The target is a prophage protein from Enterobacterales.

Target sequence: MSENNRMTNVPEFLGDLDAGVFMNKISAALNNVALGTDMNGGTGEVHLVFKFVQIDDGRLEVQHKLKMITPTKRGKKSEEDTTKTPMWVGKGGKMTLLPEDQGQLFGIDGSVDGKLKAVK

Starting nanobody, numbered sequentially: QVQLQESGGGLVQAGSSLRLACAATGSIFSRLLMGWYRQAPGKQRGMVAIIKSTGRKEYADSVKGRFTISRDNAKNTVYLQMNSLKPEDTATYYCHALPAAGTDIPPDGYDYWGQGTQVTVSS

This is the structural model for those sequences.
């Protein structure tokens, strides 16, 4: 397996966060902060913060924050939100929505009632 | 709570077509990914097709060119169009959903499964 198959694909990773909503928010944030800075001067900022919290063996909750600091005529406006997306950790640390071992998704009997069952 | 209901299975002759549907009901969340898996008796359950919220699709090699996954977001439903069916496609087909949590975490975890629908392809 090549080293590239073990690396997180950044465009796909960002596109998978909160079903694509996070990437759309980044695009809007970049535009809004750039426009505000160009119009009002000063310094604008966009911050992306990723926190990784283990929720199961080989599975993380990726907590992703977007913060904007936009210059205004009288000062600055600051906005932020945080959303969460579960991700599996594969070989080499590659993060994906589905695990490489798909058995991690199933109960041993194969019977489910539309909910994930805990399998020990 | 998301619940998944599969439909569209049946007994058909080789070369026939079937269309499976998986309707998500209950609480409405953005869907990160939905997909179809299948399991024949004595075999491991395996991926057949998946579709991400971005529209990206992936297929098992054994079904490429014959099966098509699609999604109707207004109905919270994912379809599997199965053409040129072979006896080797005989299995129980299960729907899987990974709903987006946003700021809310589902009480029963992140992965949801349907009860399965039987597809039997006779020679």
């Amino acid at each position: 397996m090549s080293e590239n198959n073990r690396m997180t694909n950044v465009p796909e990773f960002l596109g998978d966060l909160d079903a694509g909503v996070f990437m759309n928010k980044i695009s809007a944030a970049l535009n809004n902060v750039a426009l505000g800075t160009d119009m009002n001067g000063g310094t604008g900022e966009v911050h992306l913060v990723f926190k990784f919290v283990q929720i199961d063996d080989g599975r993380l909750e990726v907590q992703h924050k977007l913060k904007m600091i936009t210059p205004t005529k009288r000062g600055k406006k600051s906005e932020e939100d945080t959303t969460k997306t579960p991700m599996w950790v594969g070989k080499g640390g590659k993060m994906t929505l589905l695990p490489e071992d798909q058995g991690q998704l199933f109960g041993i009997d194969g019977s489910v009632d539309g909910k994930l069952k805990a399998v020990k | 709570q998301v619940q998944l209901q599969e439909s569209g299975g049946g007994l058909v002759q080789a070369g026939s077509s079937l269309r499976l549907a998986c309707a998500a009901t209950g609480s409405i969340f953005s869907r990160l990914l939905m997909g179809w898996y299948r399991q024949a008796p004595g075999k491991q359950r395996g991926m057949v097709a998946i579709i991400k919220s971005t529209g990206r699709k992936e297929y098992a090699d054994s079904v490429k060119g014959r099966f098509t996954i699609s999604r109707d977001n207004a109905k919270n439903t994912v379809y599997l169009q199965m053409n040129s069916l072979k006896p080797e496609d005989t299995a129980t087909y299960y729907c899987h959903a990974l709903p987006a949590a946003g700021t809310d975490i589902p009480p029963d975890g992140y992965d949801y499964w349907g009860q399965g629908t039987q597809v039997t392809v006779s020679s």

Every structure and effect on binding here is computed, not measured.

Q: How will L to W at position 98 and Y to W at position 110 affect complex formation?

A: It is predicted to be strongly disfavoured, with no reliable pose. In the starting design, our first template, CDR3's L98 touches target L97, while Y110 lies against target I55 and P86 and hydrogen-bonds to E61. Tryptophan may crowd either site.

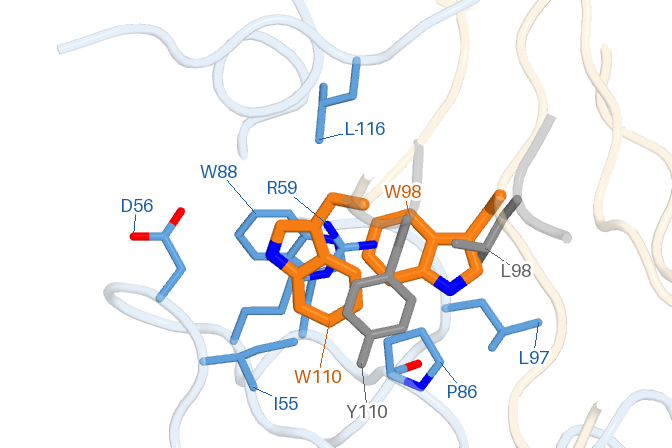
L to W at 98 and Y to W at 110 near target I55, P86 and L97, with old side chains gray, new ones orange and the target blue. These views use one predicted model apiece and draw its polar contacts as dashes; only those that persist from model to model count as bonds in the text.

Q: What's the verdict on K to R at position 52 and Y to I at position 112?

A: Unfavourable, with weaker predicted binding. In CDR2, R52 keeps lysine's salt bridge to target D16 but loses its packing against D16 and L97. Position 112 stops brushing target L116, and the pose moves.

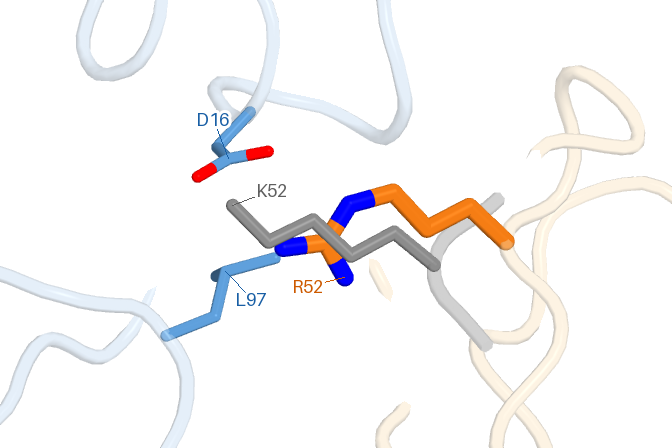
K to R at 52, with target D16 and L97.

Q: Can S to T at position 53, T to Y at 54 and Y to F at 110 out-bind the template?

A: No, the variant is predicted to fall far short, without a dependable pose. Phenylalanine lacks the hydroxyl that bonds to target E61, and the larger CDR2 residues may fit poorly beside target A19 and G15.

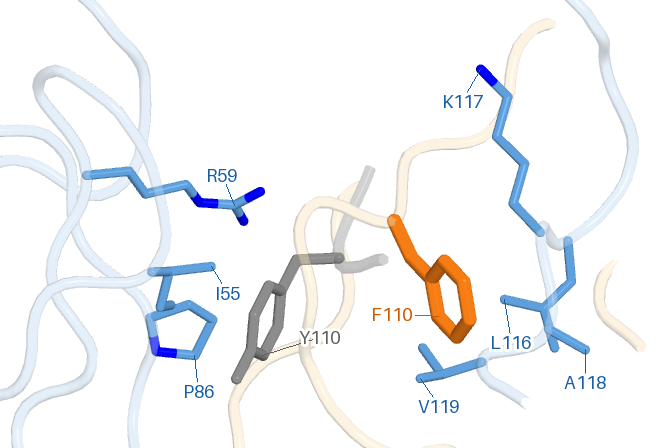
Y to F at 110, with target I55, R59 and P86.

Q: What do S to N at position 30 and I to T at 105 do to complex formation?

A: It is predicted to be favoured, and this becomes the template. CDR3's I105 only grazed target E61 and K84, whereas threonine hydrogen-bonds to both. A hydroxyl suits that charged pair and probably explains the gain, since N30 makes no lasting contact.

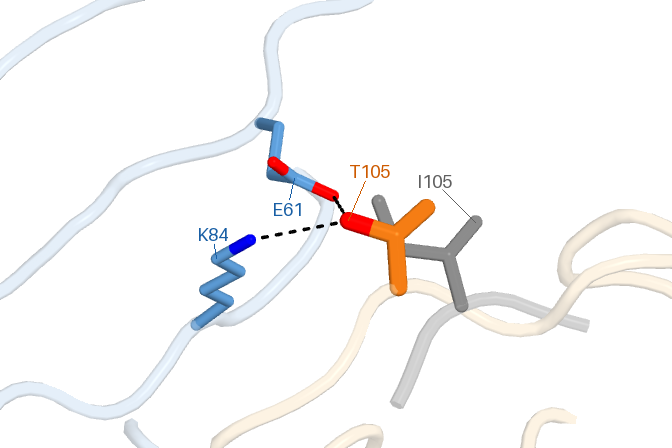
I to T at 105, with target E61 and K84.

Q: What's the verdict on K to T at position 57, G to S at 102 and T to V at 105?

A: Unfavourable: modelled binding weakens and the pose changes. S102 adds a hydrogen bond to target E61, but valine, shaped like threonine without the hydroxyl, loses the bonds to E61 and K84. That is the likely cost, as position 57 has no steady contact either way.

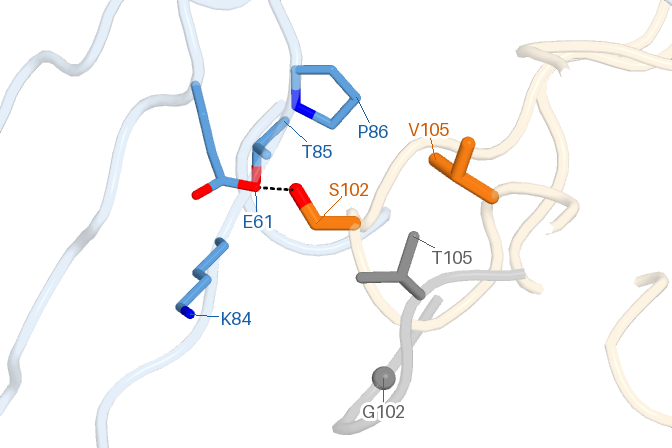
G to S at 102 and T to V at 105, with target E61, K84 and P86.

Q: Can S to V at position 53, G to W at 102 and D to I at 108 beat the template?

A: No, predicted binding is far weaker, with no trustworthy pose. The binder's G102 bonds backbone to backbone with target K84, a close approach that tryptophan could obstruct, though the other substitutions may contribute.

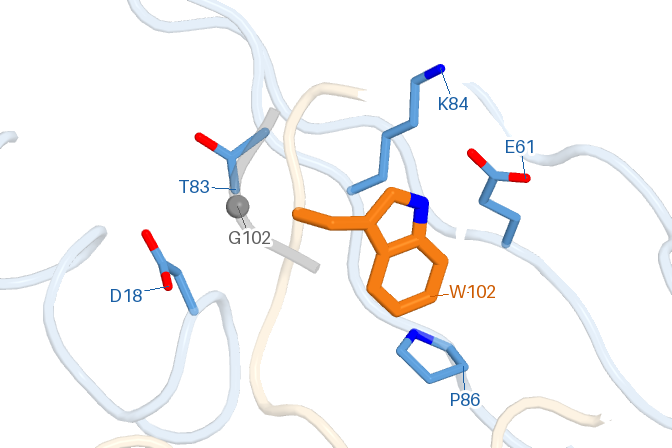
G to W at 102, with target E61, T83 and K84.

Q: How does the complex respond to L to H at position 33 and D to E at 111?

A: Its formation is predicted to be heavily disfavoured, and no clear pose emerges. CDR1's L33 rests on target L97 and L98, an oily surface ill suited to histidine. Glutamate's extra length could also upset D111's salt bridge to target R59.

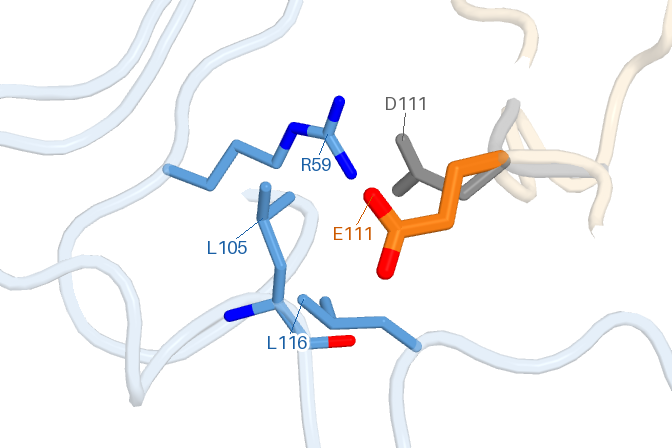
D to E at 111, with target R59, L105 and L116.

Q: What's the verdict on T to N at position 103 and Y to F at 110?

A: Unfavourable, with lower predicted affinity. F110 still sits against target I55 and P86 but cannot hydrogen-bond to E61. Position 103 stays in faint contact, so the missing hydroxyl is the likelier cause.

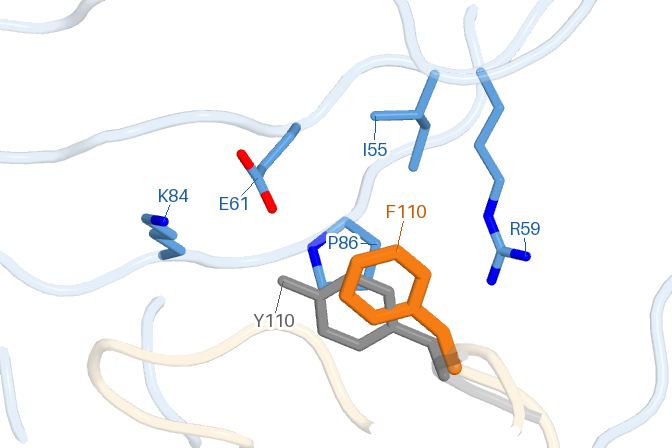
Y to F at 110, with target I55, E61 and P86.

Q: Can I to V at position 50 and T to N at 103 out-bind the template?

A: No, they tie in the prediction, so the template stays. V50 keeps isoleucine's contact with target L98, and N103 leans on target T82. Tolerance of N103 here strengthens the case against F110 in the previous variant.

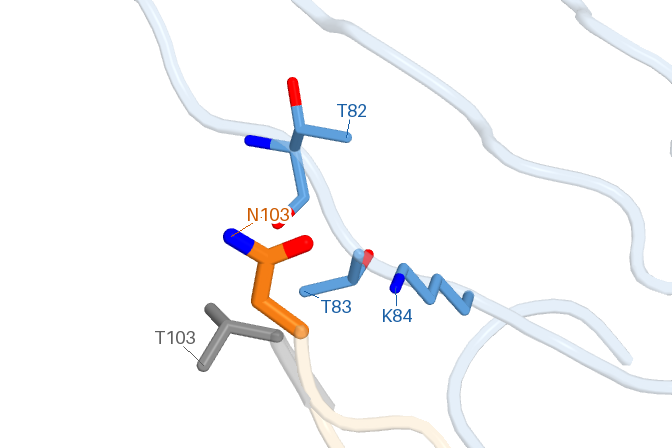
T to N at 103, with target T82, T83 and K84.

Q: How will T to L at position 54 and D to E at 108 affect complex formation?

A: They are predicted to leave it about the same, and neither is kept. L54 makes firmer contact with target G15, while position 108 trades glancing contacts with target A118 and K120 for one with K115. Both positions seem peripheral.

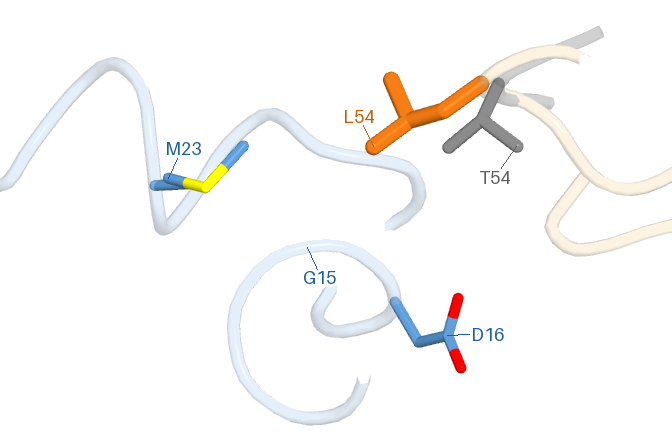
T to L at 54, with target G15 and D16.

Q: What's the verdict on L to N at position 33 and T to N at 54?

A: Very unfavourable for predicted binding, with no credible pose. Position 54 accepted leucine, so suspicion falls on 33, where another polar side chain is offered to target L97 and L98.

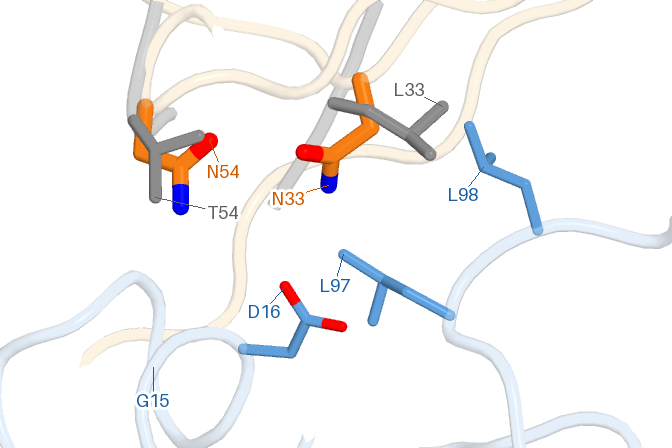
L to N at 33 and T to N at 54, with target G15, D16, L97 and L98.

Q: Can R to E at position 31 and L to F at 98 beat the template?

A: No, the variant is predicted to trail badly, and its pose is uncertain. CDR1's R31 only skims target A19, but reversing its charge near target D18 could cause repulsion. A ring may also fit poorly where the binder's L98 meets target P86 and L97.

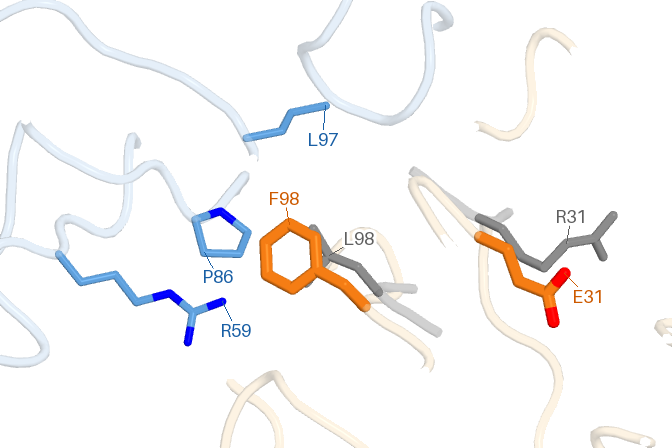
R to E at 31 and L to F at 98, with target R59, P86 and L97.

Q: What do L to F at position 32 and Y to E at 110 do to complex formation?

A: It is predicted to be strongly disfavoured, with no settled pose. CDR1's L32 nestles among target D18, A19, T85, P86 and L97, perhaps too snugly for phenylalanine. E110 gives up the aromatic ring and would bring negative charge towards target E61.

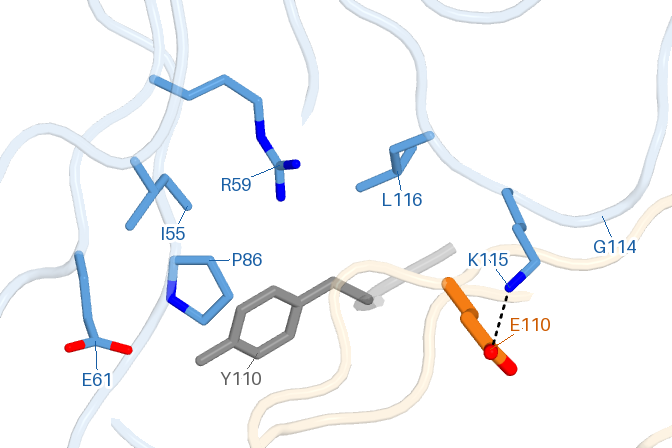
Y to E at 110, with target I55, R59, E61 and P86.

Q: What's the verdict on P to L at position 99 and A to S at 100?

A: Favourable: predicted binding improves, giving a new template. In CDR3, S100 adds a hydrogen bond to target D18, which alanine only rested against, and L99 now brushes target P86. Binder N30 also bonds to D18, and the backbone bond to target K84 passes from G102 to A101. Removing proline may let the loop resettle, but neither substitution is isolated.

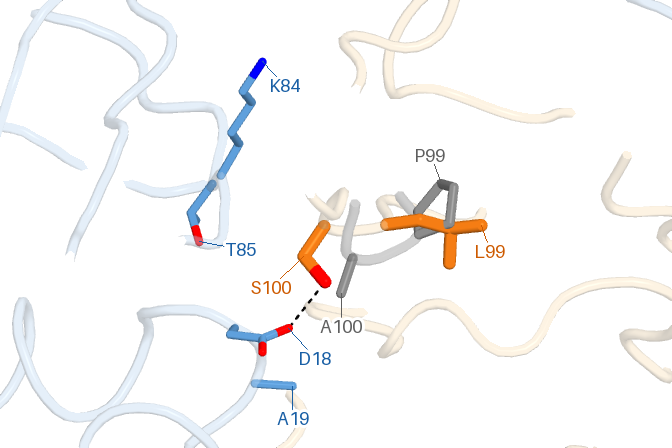
P to L at 99 and A to S at 100, with target D18, A19 and K84.

Q: Can S to A at position 53, A to G at 101 and G to S at 102 out-bind the template?

A: Yes, in the prediction, and all three are carried forward. The pose shifts: S102 takes over the backbone bond to target K84, A53 eases away from target A19, and binder R31 forms a salt bridge with target D18 as N30 and L32 let go of it. Glycine's flexibility at 101 may permit this rearrangement.

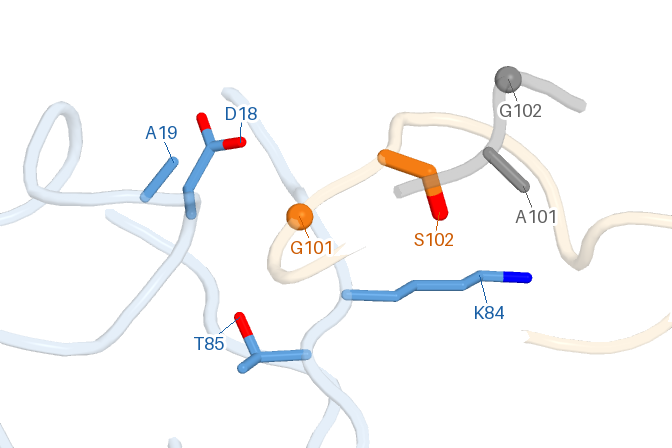
A to G at 101 and G to S at 102, with target D18, A19 and K84.

Q: How will L to P at position 33 and D to N at 104 affect complex formation?

A: It is predicted to be greatly disfavoured. P33 still touches target L97 and L98, and position 104 still grazes target K84, but the pose moves and binder R31 loses its salt bridge to D18. Proline may distort the CDR1 backbone.

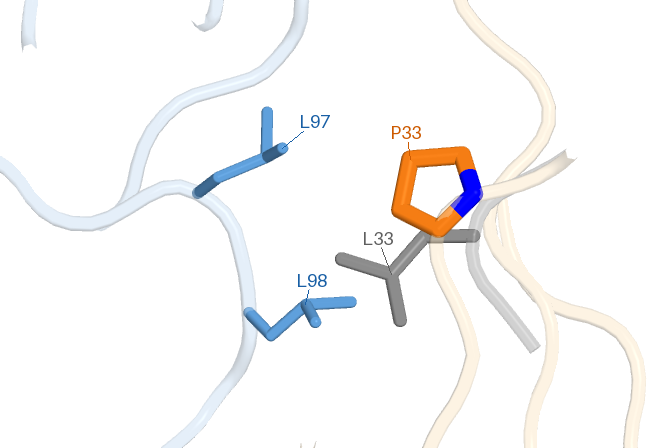
L to P at 33, with target L97 and L98.

Q: What's the verdict on L to F at position 98 and S to P at 100?

A: Very unfavourable, with much weaker modelled binding. F98 keeps target L97 and adds P86. P100, lacking an amide hydrogen, retains the backbone bond to target D18 but loses the one to A19, while gaining one to T85. These contacts do not fully explain so large a drop.

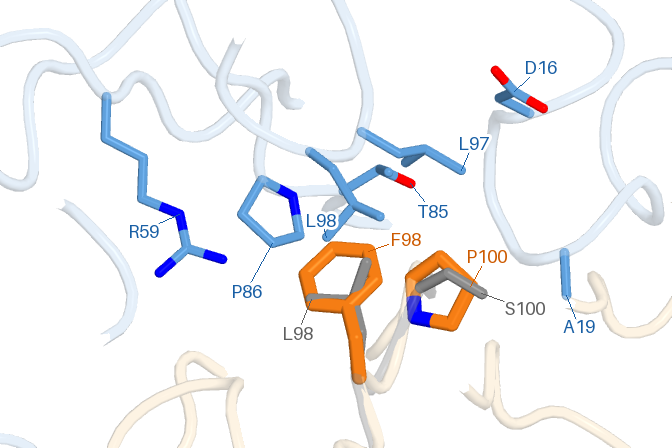
L to F at 98 and S to P at 100, with target A19, T85, P86 and L97.

Q: Can E to R at position 58 and S to A at 100 beat the template?

A: No, they are predicted to tie, and the template stands. Position 58 has no lasting target contact either way. A100 preserves the backbone bonds to target D18 and A19, suggesting that the backbone now matters more here than serine's hydroxyl.

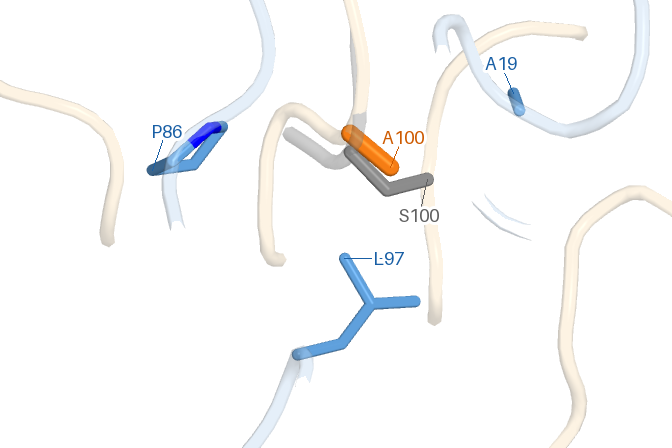
S to A at 100, with target A19, P86 and L97.

The best design carries N30, A53, L99, S100, G101, S102 and T105. Its interface is confidently modelled, and it is predicted to bind far better than the start.

Final sequence: QVQLQESGGGLVQAGSSLRLACAATGSIFNRLLMGWYRQAPGKQRGMVAIIKATGRKEYADSVKGRFTISRDNAKNTVYLQMNSLKPEDTATYYCHALLSGSTDTPPDGYDYWGQGTQVTVSS

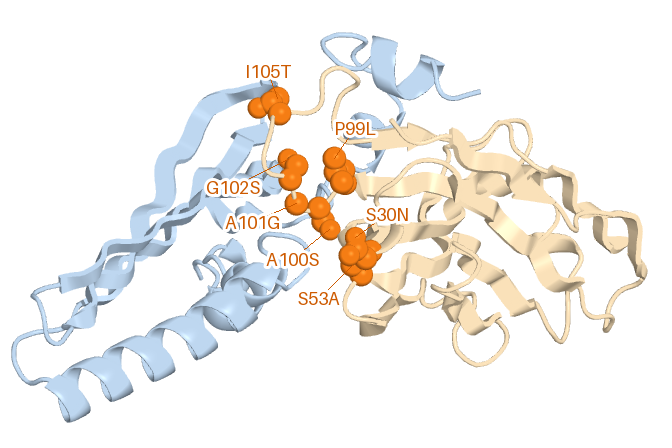
The final complex, target pale blue and binder pale orange, with substituted side chains as orange spheres.

The predictions favour aliphatic side chains against target L97 and L98: leucine at binder positions 33 and 98, and isoleucine or valine at 50. Framework Y37, R45 and W113, never varied, cover the target's L105 and F106 patch. Around these hydrophobic contacts, binder R31, K52 and D111 pair with the opposite charges of target D18, D16 and R59.

In CDR3, the predictions favour hydroxyls facing target E61, from T105, which also bonds to K84, and Y110, whose ring meets I55 and P86. Small residues at 100 to 102 appear to let the binder's backbone bond to target D18, A19 and K84.

Although substitutions were always tested in combination, the results suggest avoiding polar residues or proline at 33, aromatic rings at 98, proline at 100, tryptophan at 102, and loss of the hydroxyl at 105 or 110.